A binder for this site on bacterial glycine cleavage system protein H had to cover exposed β-strands bearing small hydrophobic side chains, satisfy the backbone along a strand edge, and accommodate both acidic and basic residues around the rim.

The target sequence was: MVIIQDCDFPEHLHYDVENQIWYEPLADGTVRTGFTRWAANLMGDVLVFTPKRIGRDFERDKSFAVVEGGKWVGSARAAFEGAVIAHNERLEKKPELLNQDAYGEGWMLIVRPAHADWQAGLVTGPAIAPTFQAWFDTGSYKDRTA

The starting design, a 79-residue minibinder, was: RRYRRRFFSSEDDDPDADPFARLFARIKAAPGLTAEDRIELYRALFEDGPEALASPRLRRRFGGDARAFLEYWRALERQ

Co-folded model of the target and the binder:
């Protein structure tokens, strides 16, 4: 178990650190997706979840879902190009699962990567701890006053 | 709060947010839109792009709001 900033990062997942999306390879070659617990904590309760439609393609670094809270709206940005295979239908009535159970029932999409090398550039296994720690240490995610 | 700007936005005039985030925030802030209205708009935007706001379908359903969102987007693109 990797714990950084008081948040767990399950070691079997593959992470887009900049966008805080986890990717879980499934046996059939598809990939389950969701937000990290750290990002979920920043969100607070999600009130509306708007995924890209099943069967639609998405591009690398483009939105494949939108999330809303009371006063805010955010985007899930894909780490690779692919197609939407399935939605977590529970989020239609309980979108707060996305932030309240980030690694469990709060997954958002199942996707199919366009390329076999979709894992390139994602962080997993032993690289998780040092990569996330360095990212937090830089403070670059805090891009604020200056 | 400011790392929130990288992922989530609560204001449509945040100059540090990317253009899509600012457009989504403008839609979130718009008076008179239901959640179902916003879902339709977000979906059209990330599936078909912001120029979908000029489409007959969105113009019929959202009228002047669709025009205003599109003009806002085009202004952001010119920066």
């Amino acid at each position: 178990m990797v714990i950084i900033q008081d948040c767990d990062f399950p070691e079997h997942l593959h992470y887009d650190v900049e966008n805080q999306i986890w990717y879980e390879p499934l046996a059939d070659g598809t990939v389950r997706t969701g937000f990290t617990r750290w990002a979920a904590n920043l969100m607070g309760d999600v009130l509306v979840f708007t995924p890209k439609r099943i069967g639609r393609d998405f591009e690398r670094d483009k939105s494949f879902a939108v999330v809303e809270g009371g006063k805010w709206v955010g985007s899930a940005r894909a780490a690779f190009e692919g197609a939407v295979i399935a939605h977590n239908e529970r989020l239609e009535k309980k979108p707060e699962l996305l932030n309240q159970d980030a690694y469990g029932e709060g997954w958002m999409l199942i996707v199919r990567p366009a390329h076999a090398d979709w894992q390139a550039g994602l962080v997993t296994g032993p690289a998780i701890a040092p990569t996330f720690q360095a990212w937090f240490d830089t403070g670059s995610y805090k891009d604020r006053t200056a | 709060r400011r790392y929130r700007r990288r992922f989530f936005s609560s204001e449509d005039d945040d100059p540090d947010a990317d253009p899509f985030a600012r457009l989504f925030a403008r839609i979130k802030a718009a008076p008179g839109l239901t959640a179902e209205d916003r879902i339709e708009l977000y979906r059209a935007l990330f599936e078909d792009g912001p120029e979908a706001l000029a489409s007959p379908r969105l113009r019929r359903r959202f009228g002047g709001d669709a025009r205003a969102f599109l003009e806002y987007w085009r202004a952001l693109e010119r920066q």

All structures and effects on binding described here were computed, and none has been tested by experiment.

In the starting model, a short binder strand containing Phe8 and Ser9 ran alongside target Val73. The binder's second helix laid Ile39, Tyr42 and Phe46 across the surface around target Thr50 and Val66. At the margins, binder Lys28 and Arg38 formed salt bridges with target Glu68, while binder Glu47 and Asp48 paired with target Arg53 and Arg56. Each candidate was made from the running best and compared with it.

S9V, in the binder's short strand, was predicted to be helpful and was carried forward. Valine made the same backbone hydrogen bond to target Val73 as serine, while the binder's nearby loop gained contacts with target Arg144 and Ala146. Because β-branched residues favor extended backbones, valine may have steadied the strand in its pairing conformation.

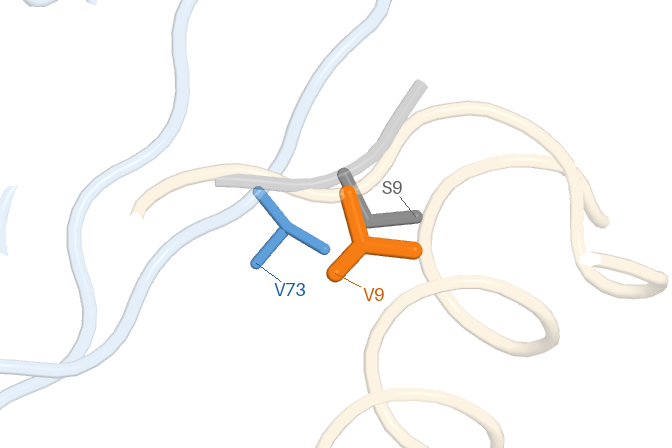
S9V is shown beside target Val73, with the old side chain gray, the new one orange and the target's residues blue. Each close-up shows one of several predicted models, with close polar atoms joined by dashes; the text follows the consensus of the predictions, so the two can differ.

With E47T, in the second helix, predicted affinity decreased sharply. Glutamate had formed salt bridges with target Arg53 and Arg56 and a hydrogen bond to the Arg53 backbone. The threonine variant could not be placed reliably on the target, plausibly because a short, neutral side chain no longer complemented this basic patch.

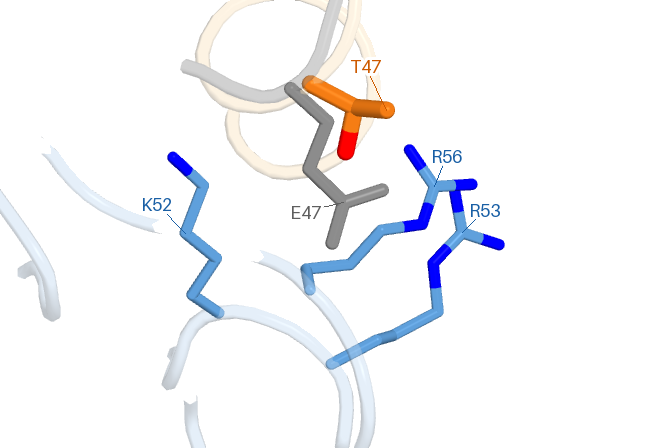
E47T is laid onto the earlier pose, near target Lys52, Arg53 and Arg56.

F46R, one position earlier, was predicted to be strongly deleterious. The phenyl ring had rested against target Thr50, Pro51, Lys52, Ala65 and Val66, and no dependable binding arrangement emerged with arginine. The mutation probably sacrificed nonpolar packing while bringing positive charge toward an already basic region.

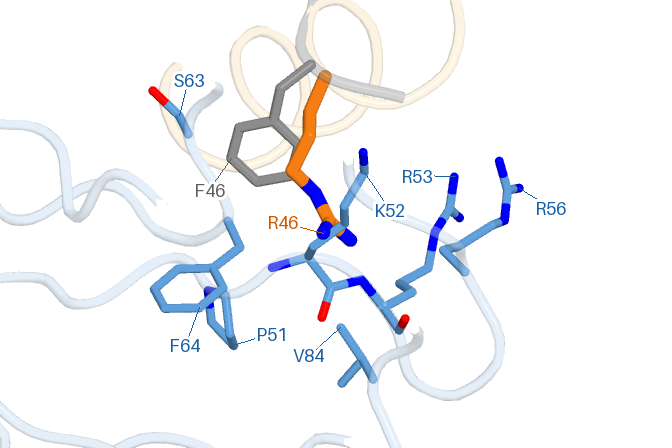
F46R is superimposed on the earlier pose, with target residues including Pro51, Lys52, Arg53 and Arg56.

R38Y, also in the second helix, caused a large decrease in predicted affinity. Arginine had lain against target Glu68 and formed a salt bridge with it, whereas the tyrosine variant's position on the target was uncertain. Tyrosine can donate a hydrogen bond but supplies no positive charge, so loss of the ion pair was a likely cause.

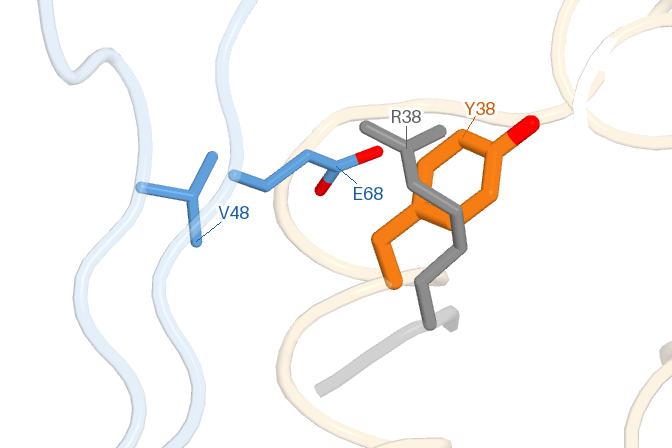
R38Y appears with target Val48 and Glu68.

R5D reversed a charge in the binder's N-terminal loop and was predicted to be harmful. Arginine had sat close to the like charges of target Arg77 and Arg144, but it had also made a salt bridge to target Asp61 and a backbone hydrogen bond to Arg144. Aspartate only grazed Arg144. Any relief from repulsion was apparently outweighed by the lost interactions.

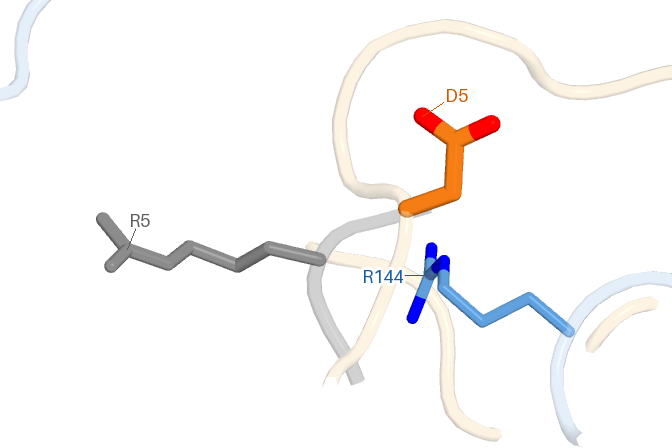
R5D is shown near target Arg144, with the old binder laid onto the new pose.

Predicted affinity decreased with F8Y, which added a hydroxyl to a ring on the binder's strand. Both rings contacted target Leu42, Met43 and Trp72, so the direct contacts did not explain the result. The hydroxyl may have been poorly suited to these nonpolar neighbors, and binder Arg5 also lost its salt bridge and backbone hydrogen bond.

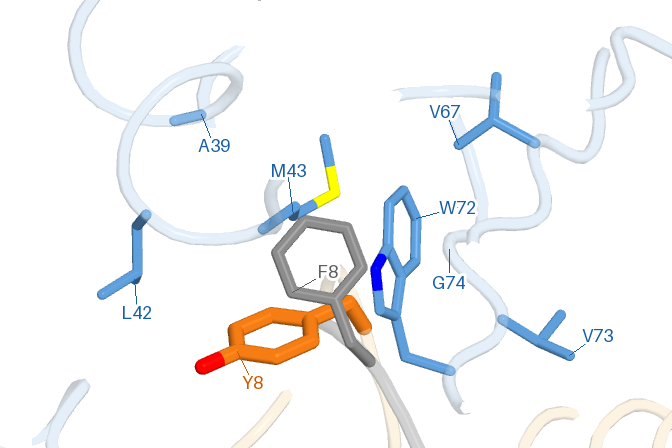
F8Y is surrounded by target residues including Leu42, Met43 and Trp72.

A25G, in the first helix, was predicted to be deleterious. Neither residue made more than marginal contact with target Val73, although binder Arg5 again lost its bonds to the target. Glycine's flexibility makes helix formation more costly, so the effect may have arisen within the binder's own fold.

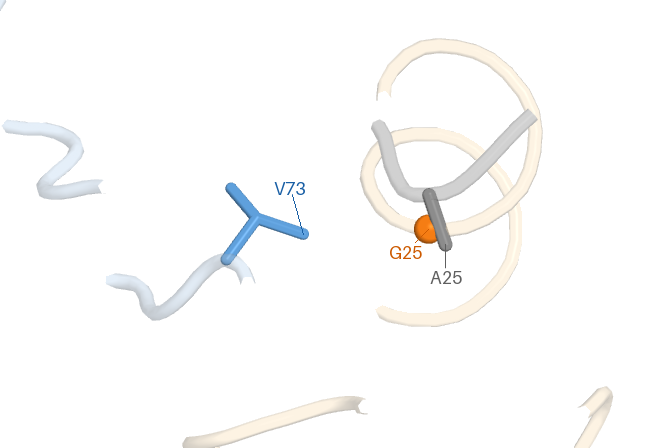
A25G is shown with target Val73.

The candidate combining R5Y in the loop with I39L in the second helix had lower predicted affinity. The binder shifted, and Tyr5 lay against target Leu42, Tyr141 and Lys142 in place of arginine's polar partners. Leu39 kept isoleucine's contact with target Thr50 but exchanged Val48 for Val66. The cost could not be assigned to either mutation alone.

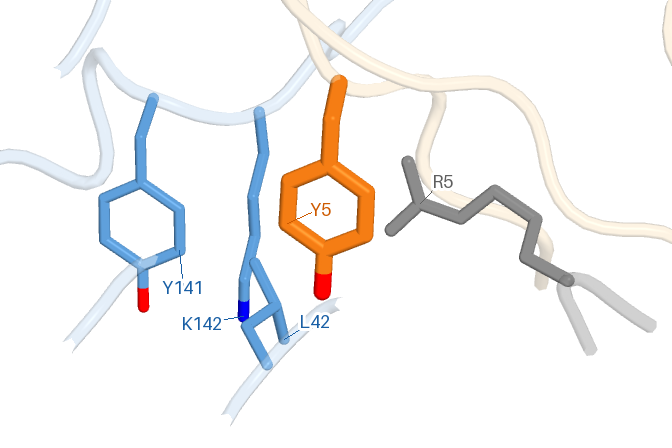
R5Y appears with target Leu42, Tyr141 and Lys142, with the old binder overlaid on the new pose.

I39F was predicted to be beneficial and joined S9V in the running best. Where isoleucine had touched target Val48 and Thr50, phenylalanine spread across Thr50, Lys52, Ala65 and Val66. A broad ring probably covered this patch of mostly small side chains more effectively.

The binder also settled differently, gaining backbone hydrogen bonds from its Arg6 to target Arg77 and from its Phe7 to target Ser75. In the designs that followed from this one, binder Phe46 lay by target Val73 and Ser75, and binder position 47 faced target Lys62 and Ser63. One mutation had changed the surroundings of several untouched residues.

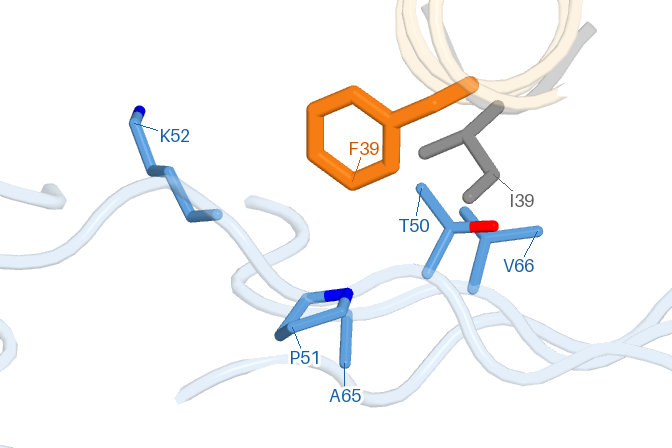
I39F is shown against target Thr50, Pro51, Lys52, Ala65 and Val66, with the old binder laid onto the new pose.

Together, R5D and F39P were predicted to be very harmful. Binder position 5 lost its backbone hydrogen bond to target Arg144, and the ring's broad coverage gave way to a proline that only brushed target Val48 and Thr50 as the binder moved. Proline lacks an amide hydrogen and may also have distorted the helix, though its share of the loss was not isolated.

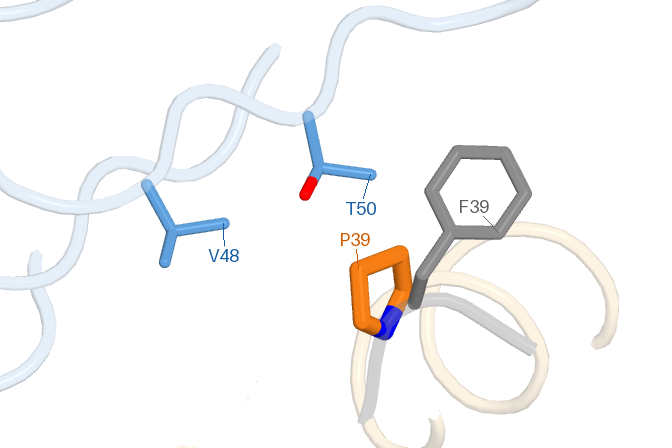
F39P appears near target Val48 and Thr50, with the old binder superimposed on the new pose.

R6V, in the N-terminal loop, greatly decreased predicted affinity. Arginine had lain along target Arg144 and Ala146, hydrogen bonding to the Ala146 backbone while its own backbone bonded to target Arg77. Valine made only a glancing contact with target Val73, and the neighboring binder residues lost contacts as the pose changed. The long, polar side chain seemed to help anchor the whole loop.

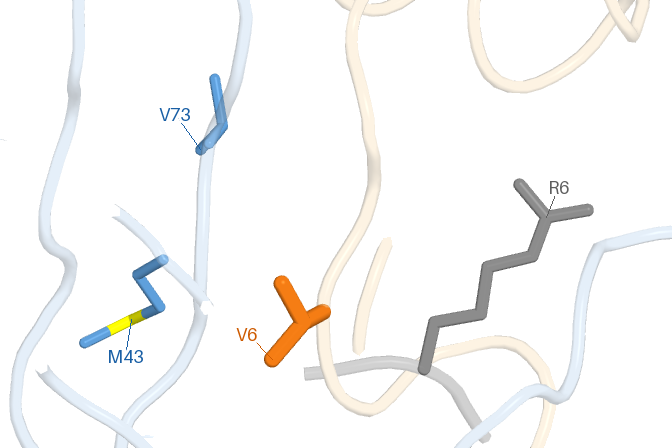
R6V is shown with target Met43 and Val73, with the old binder laid onto the new pose.

Predicted affinity increased with E11A, just beyond the strand, and E47D, in the second helix, so both entered the running best. Ala11 preserved glutamate's packing and backbone hydrogen bond with target Lys71 and added contact with Trp72. Asp47 still touched target Lys62 and bonded to the Ser63 backbone, but now also packed against Ser63 and hydrogen bonded to its side chain. The shorter acid may have fitted this loop better, although either mutation could have supplied the gain.

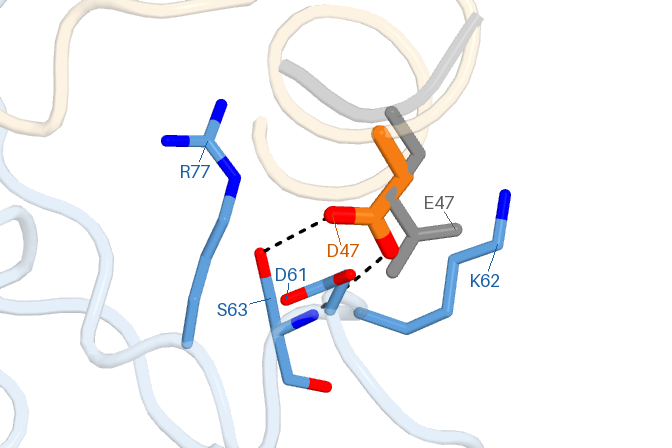
E47D is shown among target Asp61, Lys62, Ser63 and Arg77.

Y42F, in the second helix, was predicted to be neutral, and the running best kept tyrosine. Both rings contacted target Val66, Glu68 and Val73, suggesting that the hydroxyl contributed little in this pose.

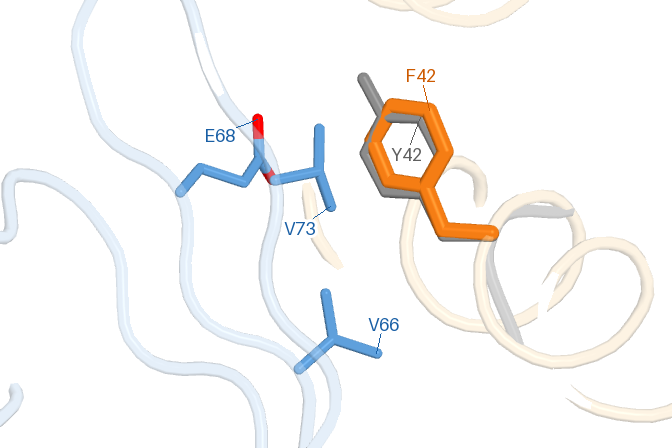
Y42F appears beside target Val66, Glu68 and Val73.

Pairing V9S with F46L was predicted to be highly deleterious. Serine failed to maintain valine's backbone hydrogen bond to target Val73. Leucine retained contact with target Gly74 and Ser75 and reached Val66, but gave up the ring's packing against Val73 and Arg77. Both the strand and the helix thus appeared to loosen their hold around the same target residue.

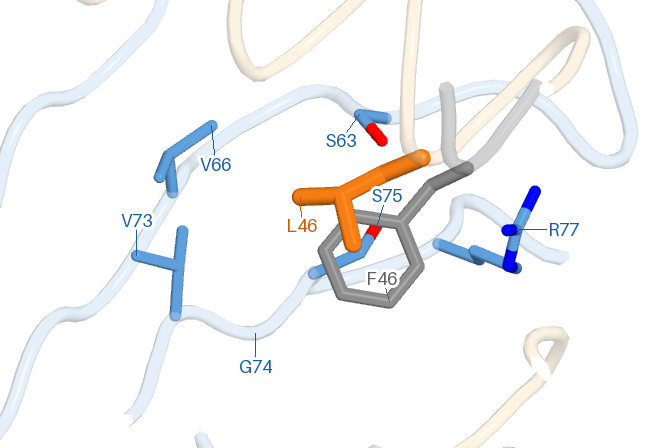
F46L is shown with target residues including Val66, Val73, Gly74, Ser75 and Arg77.

A steep decrease in predicted affinity followed F7Y and R38A, made together. In the binder's loop, Tyr7 kept the backbone hydrogen bonds to target Ser75 and Arg144 but lost phenylalanine's contacts with Asn19, Gln20 and Ala39. Binder Ala38 had no lasting target contact, so the salt bridge to Glu68 disappeared. Either loss could have mattered, and the result was consistent with the sensitivity seen with R38Y.

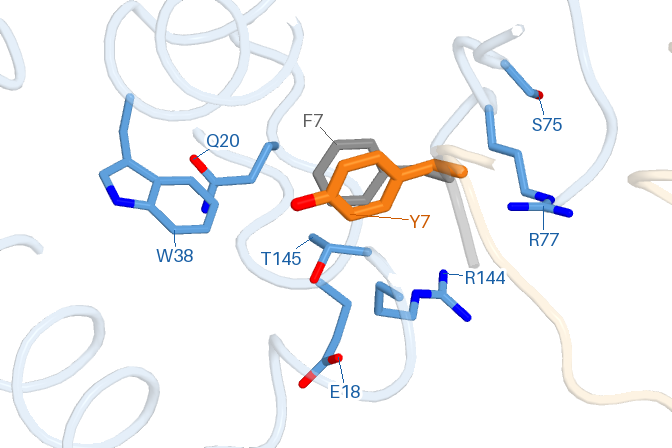
F7Y appears among target residues including Gln20, Ser75, Arg144 and Thr145.

F46L alone was predicted to be harmful. The backbone hydrogen bond to target Arg77 survived, but packing that had spanned Val73, Gly74, Ser75 and Arg77 shrank to Ser75. Leucine, though hydrophobic, apparently could not cover the strand as a flat ring did. The loss was milder than with V9S included, which supported a separate contribution from binder Val9.

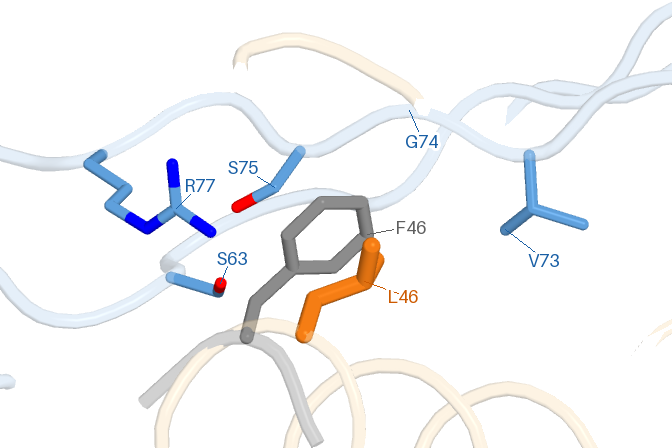
F46L is shown beside target Ser63, Val73, Gly74, Ser75 and Arg77.

F46S was predicted to be severely harmful. Serine kept the backbone hydrogen bond to target Arg77 and added a hydrogen bond to target Ser75, but the ring's packing vanished. Taken with the leucine result, this suggested that the penalty grew as nonpolar coverage dwindled, and that a new hydrogen bond was poor compensation.

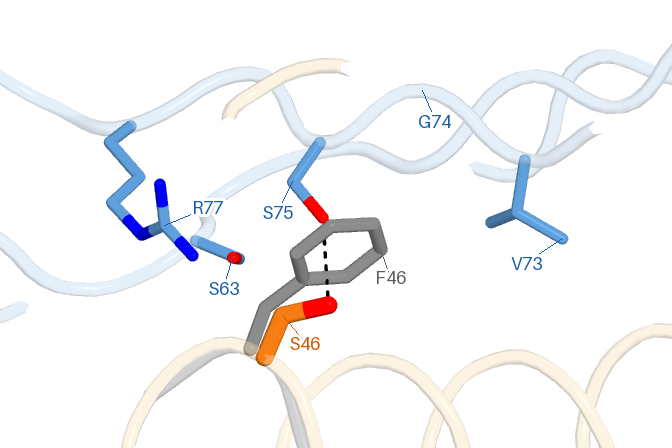
F46S appears with target Ser63, Val73, Gly74, Ser75 and Arg77.

V9S and F39I restored two starting residues, and predicted affinity decreased greatly. The binder shifted, leaving Ser9 only just in contact with target Val73 and without its backbone hydrogen bond. Ile39 touched target Val48 instead of the wider patch from Thr50 to Val66. This agreed with the earlier separate gains from valine and phenylalanine.

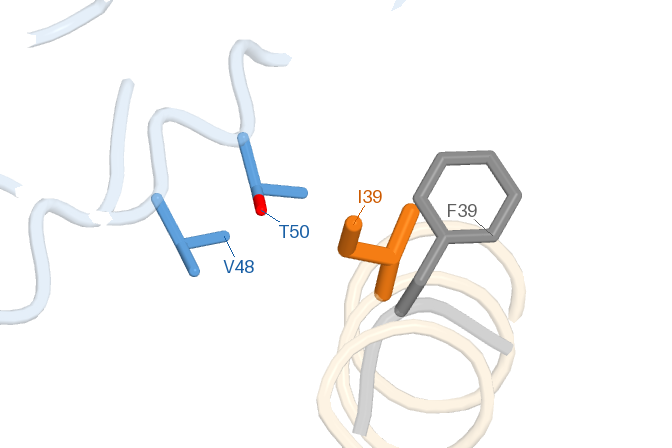
F39I is shown near target Val48 and Thr50, with the old binder overlaid on the new pose.

The best design overall carried S9V, E11A, I39F and E47D. Its predicted affinity was far higher than that of the start, and its interface was modeled with confidence.

Its sequence was: RRYRRRFFVSADDDPDADPFARLFARIKAAPGLTAEDRFELYRALFDDGPEALASPRLRRRFGGDARAFLEYWRALERQ

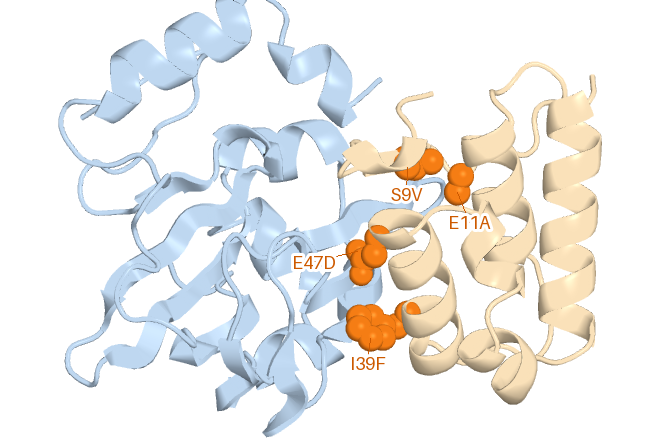
The whole final complex is shown with the target pale blue, the binder pale orange and the side chains that differ from the start as orange spheres.

For this target, the predictions favored a binder that combined backbone pairing with aromatic coverage of the exposed strands. At binder position 9, strand-forming valine suited the pairing with target Val73. Phenylalanine was preferred at binder position 39, over target Thr50, Ala65 and Val66, and at position 46, along target Val73 to Ser75. Binder position 8 also favored phenylalanine, against target Met43 and Trp72, whereas position 42 accepted either phenylalanine or tyrosine.

Around that center, the models favored binder Arg38 opposite target Glu68, an acid at binder position 47, and a loop in which binder Arg5, Arg6 and Phe7 engaged the target's C-terminal end. The evidence for Phe7, Ala11 and aspartate over glutamate at position 47 came only from paired mutations. The predictions argued against replacing the central rings with smaller or charged side chains, removing the anchoring charges, or putting glycine, and probably proline, into the helices that held these groups in place.